User: The target is a glyoxalase/bleomycin resistance protein/dioxygenase from Neptuniibacter: MDFEFYAQRVFVTGFTEAVEFYSKVFSREPEFSDQSLGWAEFNLGGAKLALERLDADSDEVKELVGRFVGISLQVEDVSQSYRELVEQGVKFTGEPEKQVWGGTLAHFSDPEGNVISLFSM

The starting design is a 92-residue minibinder: SKDEQKIRDKYNLVRNKLKEGVAKFISDSKYSPEAKKKVRDVGEEKIAKLDNEFAETLRTGGSYRAFNFAATQLYRNWWGVAEEKKREAAQQ

Backbone model:
């Protein structure tokens, strides 16, 4: 049985704003985006980050929106990406930090508080 | 119930998007009869699966979020087939 990572679903209530934010962060348009469906996909090297809209009054918003997503996206240079994204107005929880395992790590949040990590070696 | 109405609205939305998407692809003279047949056949398959999923969701009291995801994937998958045929035509 072979497993492949297909997609990370990131839940949002402001779909249009989320698509704009992630398009800016990833410097690309989504591979698929449909506002009426509330679904968008960004292809990140053979796996996808997907945006999935929840109704703002859904009981599930407290559980699924504004969380530490737990995905780490590798970039060539986290410190450089940090500077570029901060200049674009992206909020980070702190400056890039060198880790004991040798990598450099930083965390950004989208407008609804979903947190995604960047790392580089 | 609040989920039931949301489920019906999503079902109608996705069913219409599939029908309109297939009709638009088929009406375009730049695609081959073989591409049109493939896009139509997949569209009909996805509509049948959507109809079944809708009926099952109502029968079992399934959640809107689960139905919404399933319906969205049925459309997205059809769309992917249509885009593949568009890319093949553009390469010729």
């Amino acid at each position: 049985m072979d497993f492949e990572f297909y997609a990370q679903r990131v839940f949002v209530t402001g779909f249009t704003e989320a698509v704009e934010f992630y398009s800016k962060v990833f410097s690309r348009e989504p591979e698929f985006s449909d506002q009426s469906l509330g679904w968008a996909e960004f292809n990140l090297g053979g796996a996808k980050l997907a945006l999935e809209r929840l109704d703002a009054d859904s009981d599930e918003v407290k559980e699924l929106v504004g969380r530490f997503v737990g995905i780490s996206l590798q970039v060539e240079d986290v410190s450089q990406s940090y500077r570029e994204l901060v200049e674009q107005g992206v909020k980070f929880t702190g400056e890039p930090e060198k880790q004991v395992w040798g990598g450099t790590l930083a965390h950004f949040s989208d407008p609804e508080g979903n947190v995604i990590s960047l790392f580089s070696m | 119930s609040k989920d039931e109405q949301k489920i019906r609205d999503k079902y109608n939305l996705v069913r219409n998007k599939l029908k309109e998407g297939v009709a638009k692809f088929i009406s375009d003279s730049k695609y081959s009869p073989e591409a049109k047949k493939k896009v139509r056949d997949v569209g009909e398959e996805k509509i049948a699966k959507l109809d079944n999923e809708f009926a099952e969701t109502l029968r079992t009291g399934g959640s809107y979020r689960a139905f919404n995801f399933a319906a969205t994937q049925l459309y997205r998958n059809w769309w992917g087939v249509a885009e593949e045929k568009k890319r093949e035509a553009a390469q010729q």

How does it sit?

Reply: All structures and binding changes here are predictions, not measurements. The binder's third helix lies across the target's strands, with Phe69, Thr72, Tyr75, Arg76 and Trp79 covering target Arg9, Phe32, Leu37 and Trp39. Binder Arg65 and Arg76 form salt bridges, as do Lys2, Lys6 and Lys17 on the first helix.

User: Is the Y75F candidate predicted to hold the target as well as the starting design?

Reply: Yes, about as well. Either ring rests against target Phe32 and Leu37, so the hydroxyl seems dispensable. The starting design remains the working design.

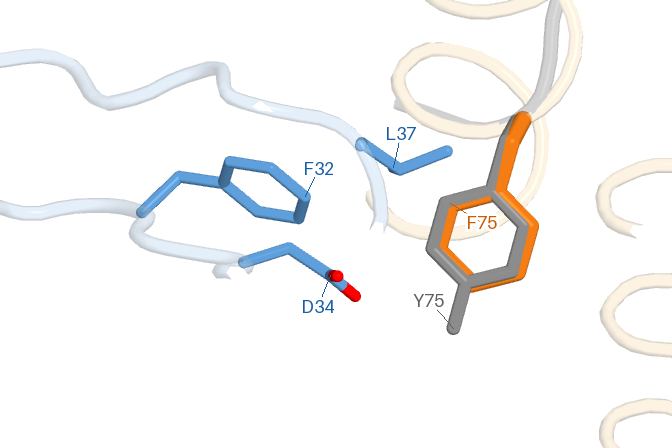
Y75F beside target Phe32, Asp34 and Leu37, with the old side chain gray, the new one orange and target residues blue. Here and below, any dashes link polar atoms that lie close in one sampled model; some don't hold up in repeat predictions, and the text doesn't count them.

User: What verdict would you give F69V with R76I?

Reply: Favourable; predicted binding goes up. Binder Val69 only grazes target Arg9 and Trp39, which the phenylalanine leaned on. Ile76 gives up salt bridges to target Glu31 and Glu41, but lies against Phe32 and Trp39 and puts no positive charge near Lys48. A hydrocarbon may suit this aromatic patch, though the two changes share the credit. Both enter the working design.

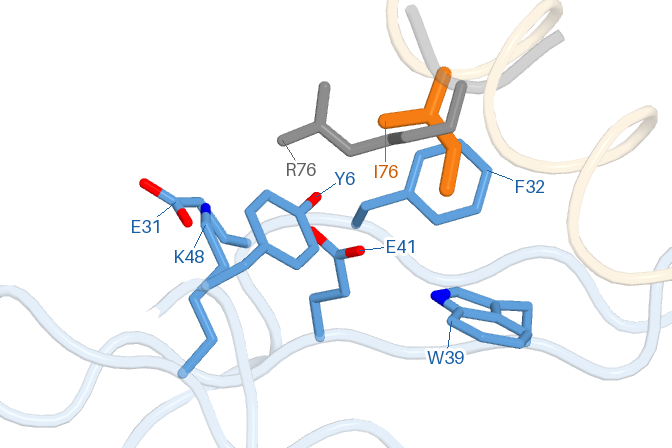
R76I with target Glu31, Phe32, Trp39, Glu41 and Lys48.

User: Weaker or stronger: R65K with I76L?

Reply: Much weaker, as modelled. Binder Lys65 loses the arginine's salt bridge to target Glu60 and its snug contact with Leu64. Leu76 keeps target Phe32 and Trp39 and adds Glu41. Either change could be responsible, and neither is kept.

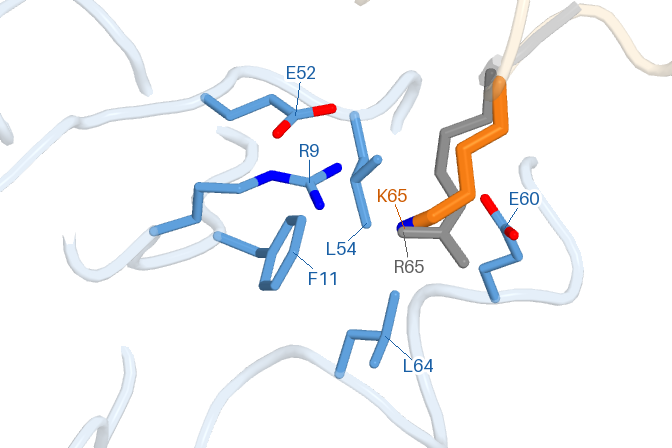
R65K near target Arg9, Glu60 and Leu64.

User: Does R65L hold on as well as the working design?

Reply: Yes, and it is predicted to do even better. Binder Leu65 gives up target Glu60 and Leu64 but makes a backbone hydrogen bond to Arg9. Removing a positive charge beside that arginine plausibly helps. Binder Lys6 also switches from target Asp55 to Glu60, and binder Leu13 meets target Leu37. The change is carried forward.

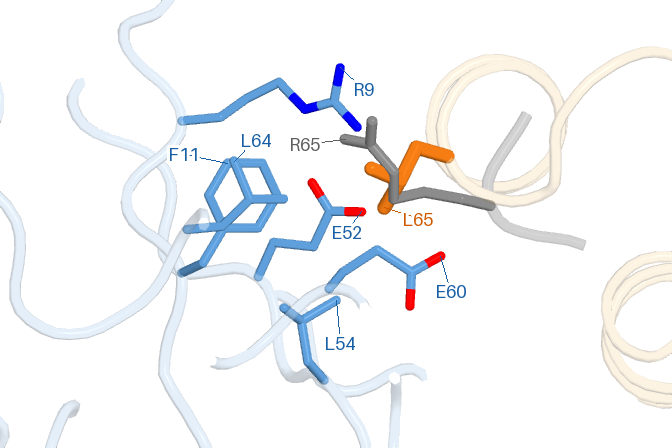
R65L near target Arg9, Glu60 and Leu64.

User: Your verdict on L65R with V69F?

Reply: Unfavourable; computed binding goes down. Binder Arg65 regains target Glu60 but again crowds Arg9 with positive charge, and the backbone hydrogen bond disappears. Phe69 touches target Arg9 and Trp39, as the valine does. The earlier single change points toward Arg65 as the cause. Leu65 and Val69 stay.

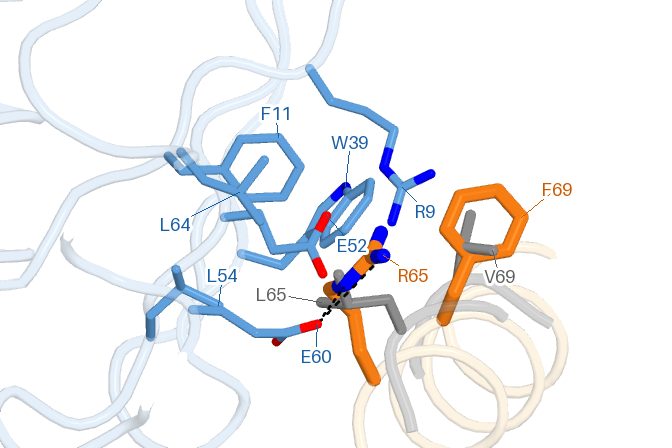
L65R and V69F with target Arg9, Trp39, Glu60 and Leu64.

User: Weaker or stronger with V14I and N77E?

Reply: Stronger, by prediction. Binder Ile14 settles against target Leu37, which the shorter valine only brushes, and binder Ile76 gains contact with target Glu41. Position 77 has no lasting contact either way. Better hydrophobic cover of Leu37 is a plausible reason, but the changes are not separated. Both join the working design.

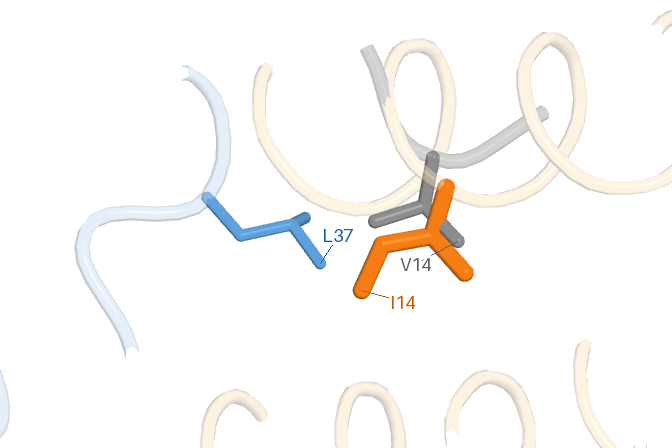
V14I beside target Leu37.

User: Does the binder hold on as well with L13Q and L65F?

Reply: No, it is predicted to hold far less well. Binder Gln13 still touches target Leu37 and adds a hydrogen bond to the Ser36 backbone. Phe65 reaches target Phe11 and Leu64 but loses the bond to Arg9. Burying a polar group or fitting a bulky ring could be costly. Both are dropped.

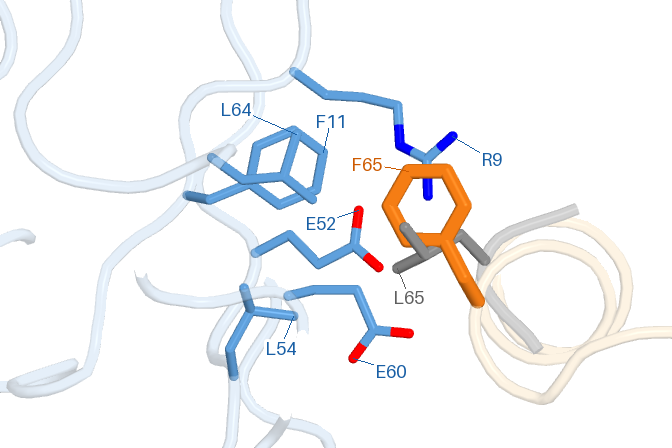
L65F among target Arg9, Phe11 and Leu64.

User: How would you judge Q73M with I76V?

Reply: Very unfavourable; predicted binding falls sharply. Binder Met73 keeps the glutamine's contact with target Tyr6 and adds Trp39, while the smaller Val76 keeps Phe32 but loses Glu41. Binder Lys17 also loses a hydrogen bond to target Ser36. The blame cannot be divided, and neither change stays.

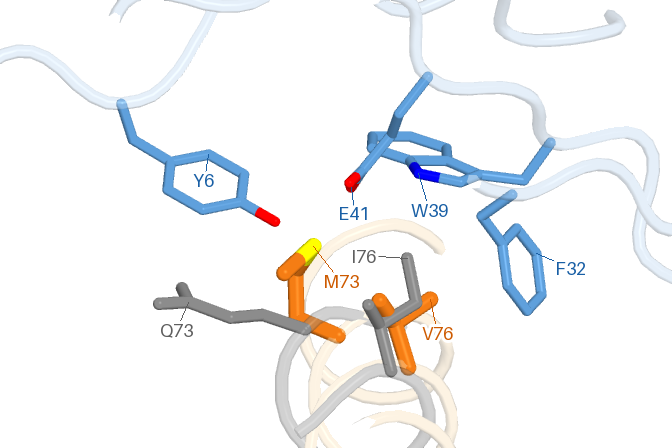
I76V and Q73M with target Tyr6, Phe32, Trp39 and Glu41.

User: Weaker or stronger: V69F with Y75F?

Reply: Neither; the prediction is about level. Binder Phe69 adds target Tyr6 to Arg9 and Trp39, Phe75 keeps the tyrosine's partners, and binder Gln73 gains hydrogen bonds to target Tyr6 and Glu41. The extra contacts bring no evident gain, so the working design stands.

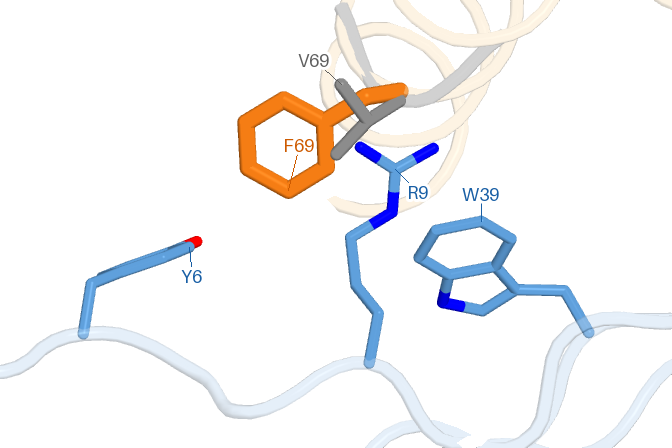
V69F against target Tyr6, Arg9 and Trp39.

User: Does the K17R and Q73M candidate hold on as well?

Reply: No, its modelled hold is far weaker. Binder Arg17 preserves the salt bridge to target Asp34 and the hydrogen bond to Ser36, but leaves Leu37. Met73 still meets target Tyr6, while binder Ile76 loses target Glu41. Two poor candidates share Q73M, making it suspect, though it never appears alone. Neither change is kept.

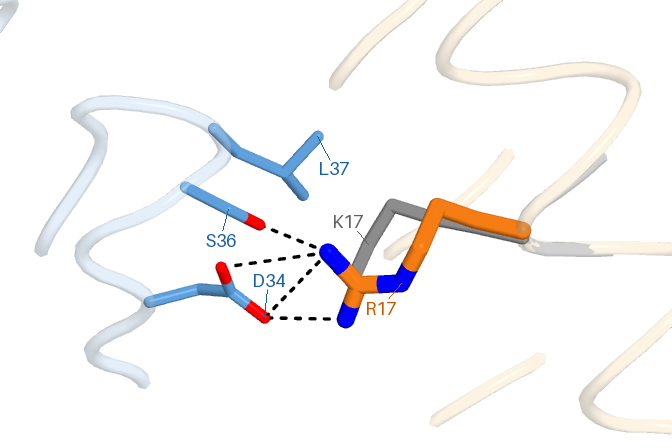
K17R beside target Asp34, Ser36 and Leu37.

User: What is the verdict on I76R alone?

Reply: Unfavourable; expected binding drops. Binder Arg76 keeps target Phe32 and restores salt bridges to Glu31 and Glu41, but sits near Lys48. Repulsion and the cost of shedding water may outweigh those bridges. Ile76 stays, and this suggests R76I contributed to the earlier gain.

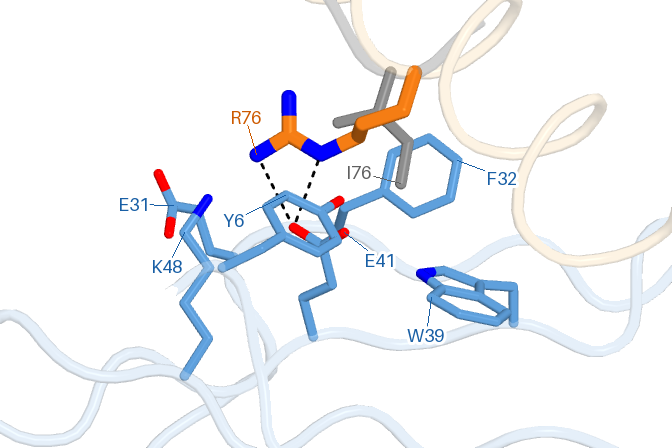
I76R among target Glu31, Phe32, Glu41 and Lys48.

User: Weaker or stronger with L65Y?

Reply: Much weaker in the prediction. Binder Tyr65 retains the backbone hydrogen bond to target Arg9 and adds contact with Glu60 and Leu64, so the contacts do not explain the drop. An aromatic ring may be too bulky here, which would also fit the Phe65 candidate. Leu65 stays.

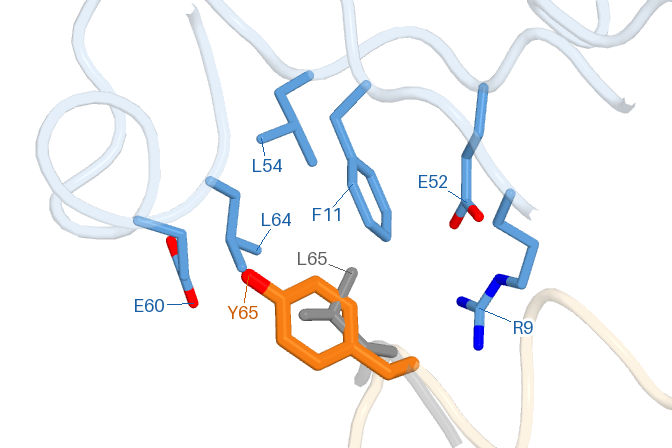
L65Y near target Arg9, Glu60 and Leu64.

User: Does V69F with I76R hold on as well?

Reply: No, far less well, as computed. Binder Phe69 keeps target Arg9 and Trp39, and Arg76 again sits among target Glu31, Glu41 and Lys48. Binder Lys6 and Leu13 lose target Glu60 and Leu37, respectively. The drop exceeds that of I76R alone, so Phe69 may be tolerated only in some settings. Both are dropped.

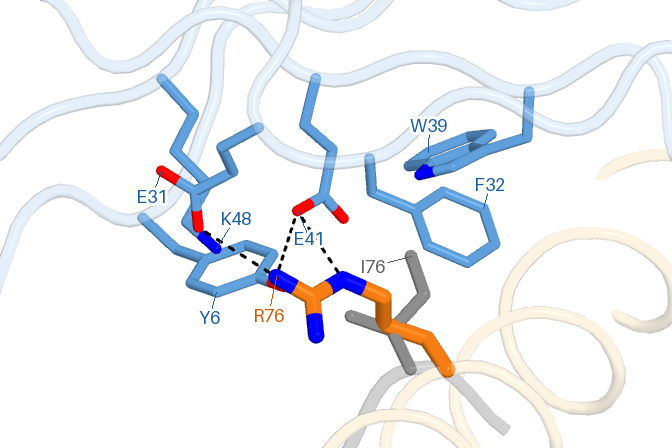
I76R with target Glu31, Phe32, Glu41 and Lys48.

User: Your verdict on K6R with Y75R?

Reply: Unfavourable; modelled binding declines. Binder Arg6 keeps the salt bridge to target Glu60, whereas Arg75 leaves target Phe32 and only skims Leu37. Losing the ring seems the likelier cause, although it is not isolated. The working design is unchanged.

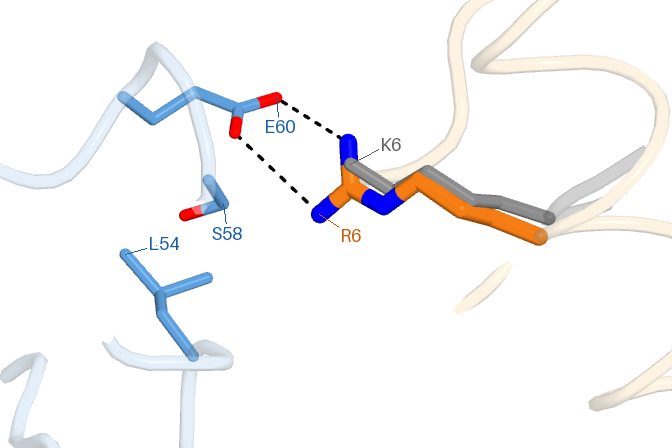
K6R near target Leu54, Ser58 and Glu60.

User: Weaker or stronger: Q73G with Y75H?

Reply: Predicted to be much weaker, with no reliable placement on the target, so new contacts cannot be read. Glycine removes the side chain touching target Tyr6 and may loosen the helix, while histidine offers target Phe32 and Leu37 a smaller, more polar ring. Neither is kept.

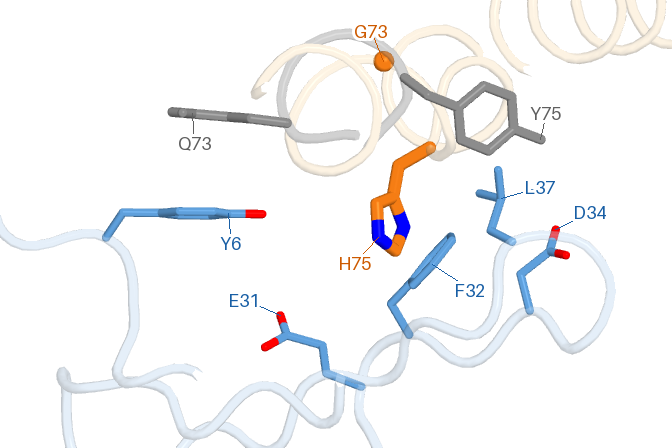
Y75H and Q73G laid onto the working design's pose, near target Tyr6, Phe32 and Leu37.

User: Does S29P with I76R hold on as well?

Reply: No, its predicted hold is weaker. Binder position 29 lies in a loop and has no persistent target contact as either residue. Arg76 regains its salt bridges but again neighbours target Lys48, and binder Lys6 loses target Glu60. The result resembles I76R alone, and neither change stays.

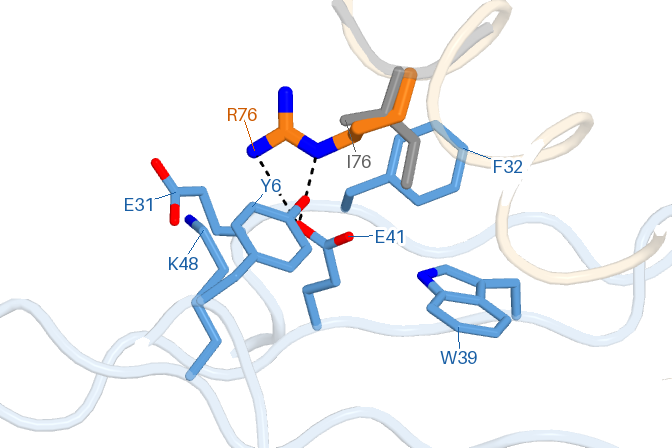
I76R beside target Glu31, Phe32, Glu41 and Lys48.

User: Which design is best overall?

Reply: The one carrying V14I, R65L, F69V, R76I and N77E, predicted to bind far better than the start, with a confidently modelled interface: SKDEQKIRDKYNLIRNKLKEGVAKFISDSKYSPEAKKKVRDVGEEKIAKLDNEFAETLRTGGSYLAFNVAATQLYIEWWGVAEEKKREAAQQ

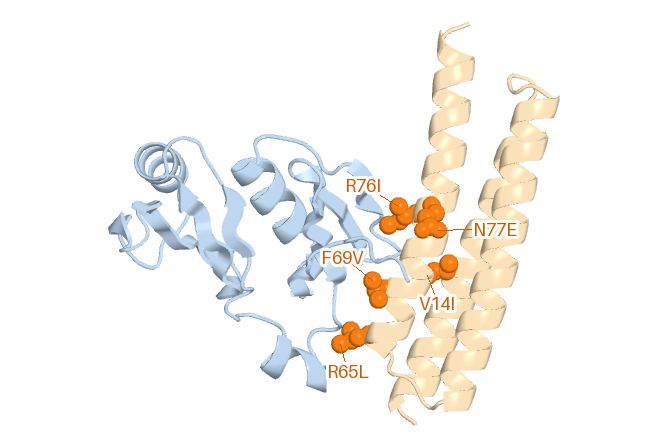
The final complex, with the target pale blue, the binder pale orange and side chains that differ from the start as orange spheres.

User: What does this target want from a binder?

Reply: The predictions favour hydrophobic cover of target Phe32, Leu37 and Trp39, with polar contacts around it. On the binder's third helix, that means isoleucine at 76, tyrosine or phenylalanine at 75, and leucine at 65 beside target Arg9. Valine suffices at 69, Thr72 and Trp79 complete the patch, and Gln73 is best left against target Tyr6.

On the binder's first helix, Leu13, Ile14 and Lys17 surround target Leu37, while Lys2, Lys6 and Lys17 pair with target Asp59, Glu60 and Asp34.

The predictions argue against arginine at binder positions 65 and 76, where the target has positive charges of its own, and against tyrosine at 65. Evidence against Lys65, Phe65, Met73, Gly73, Arg75, His75, Leu76 and Val76 in the binder is less direct, since each comes paired with another change. Extra salt bridges or contacts do not by themselves improve predicted binding.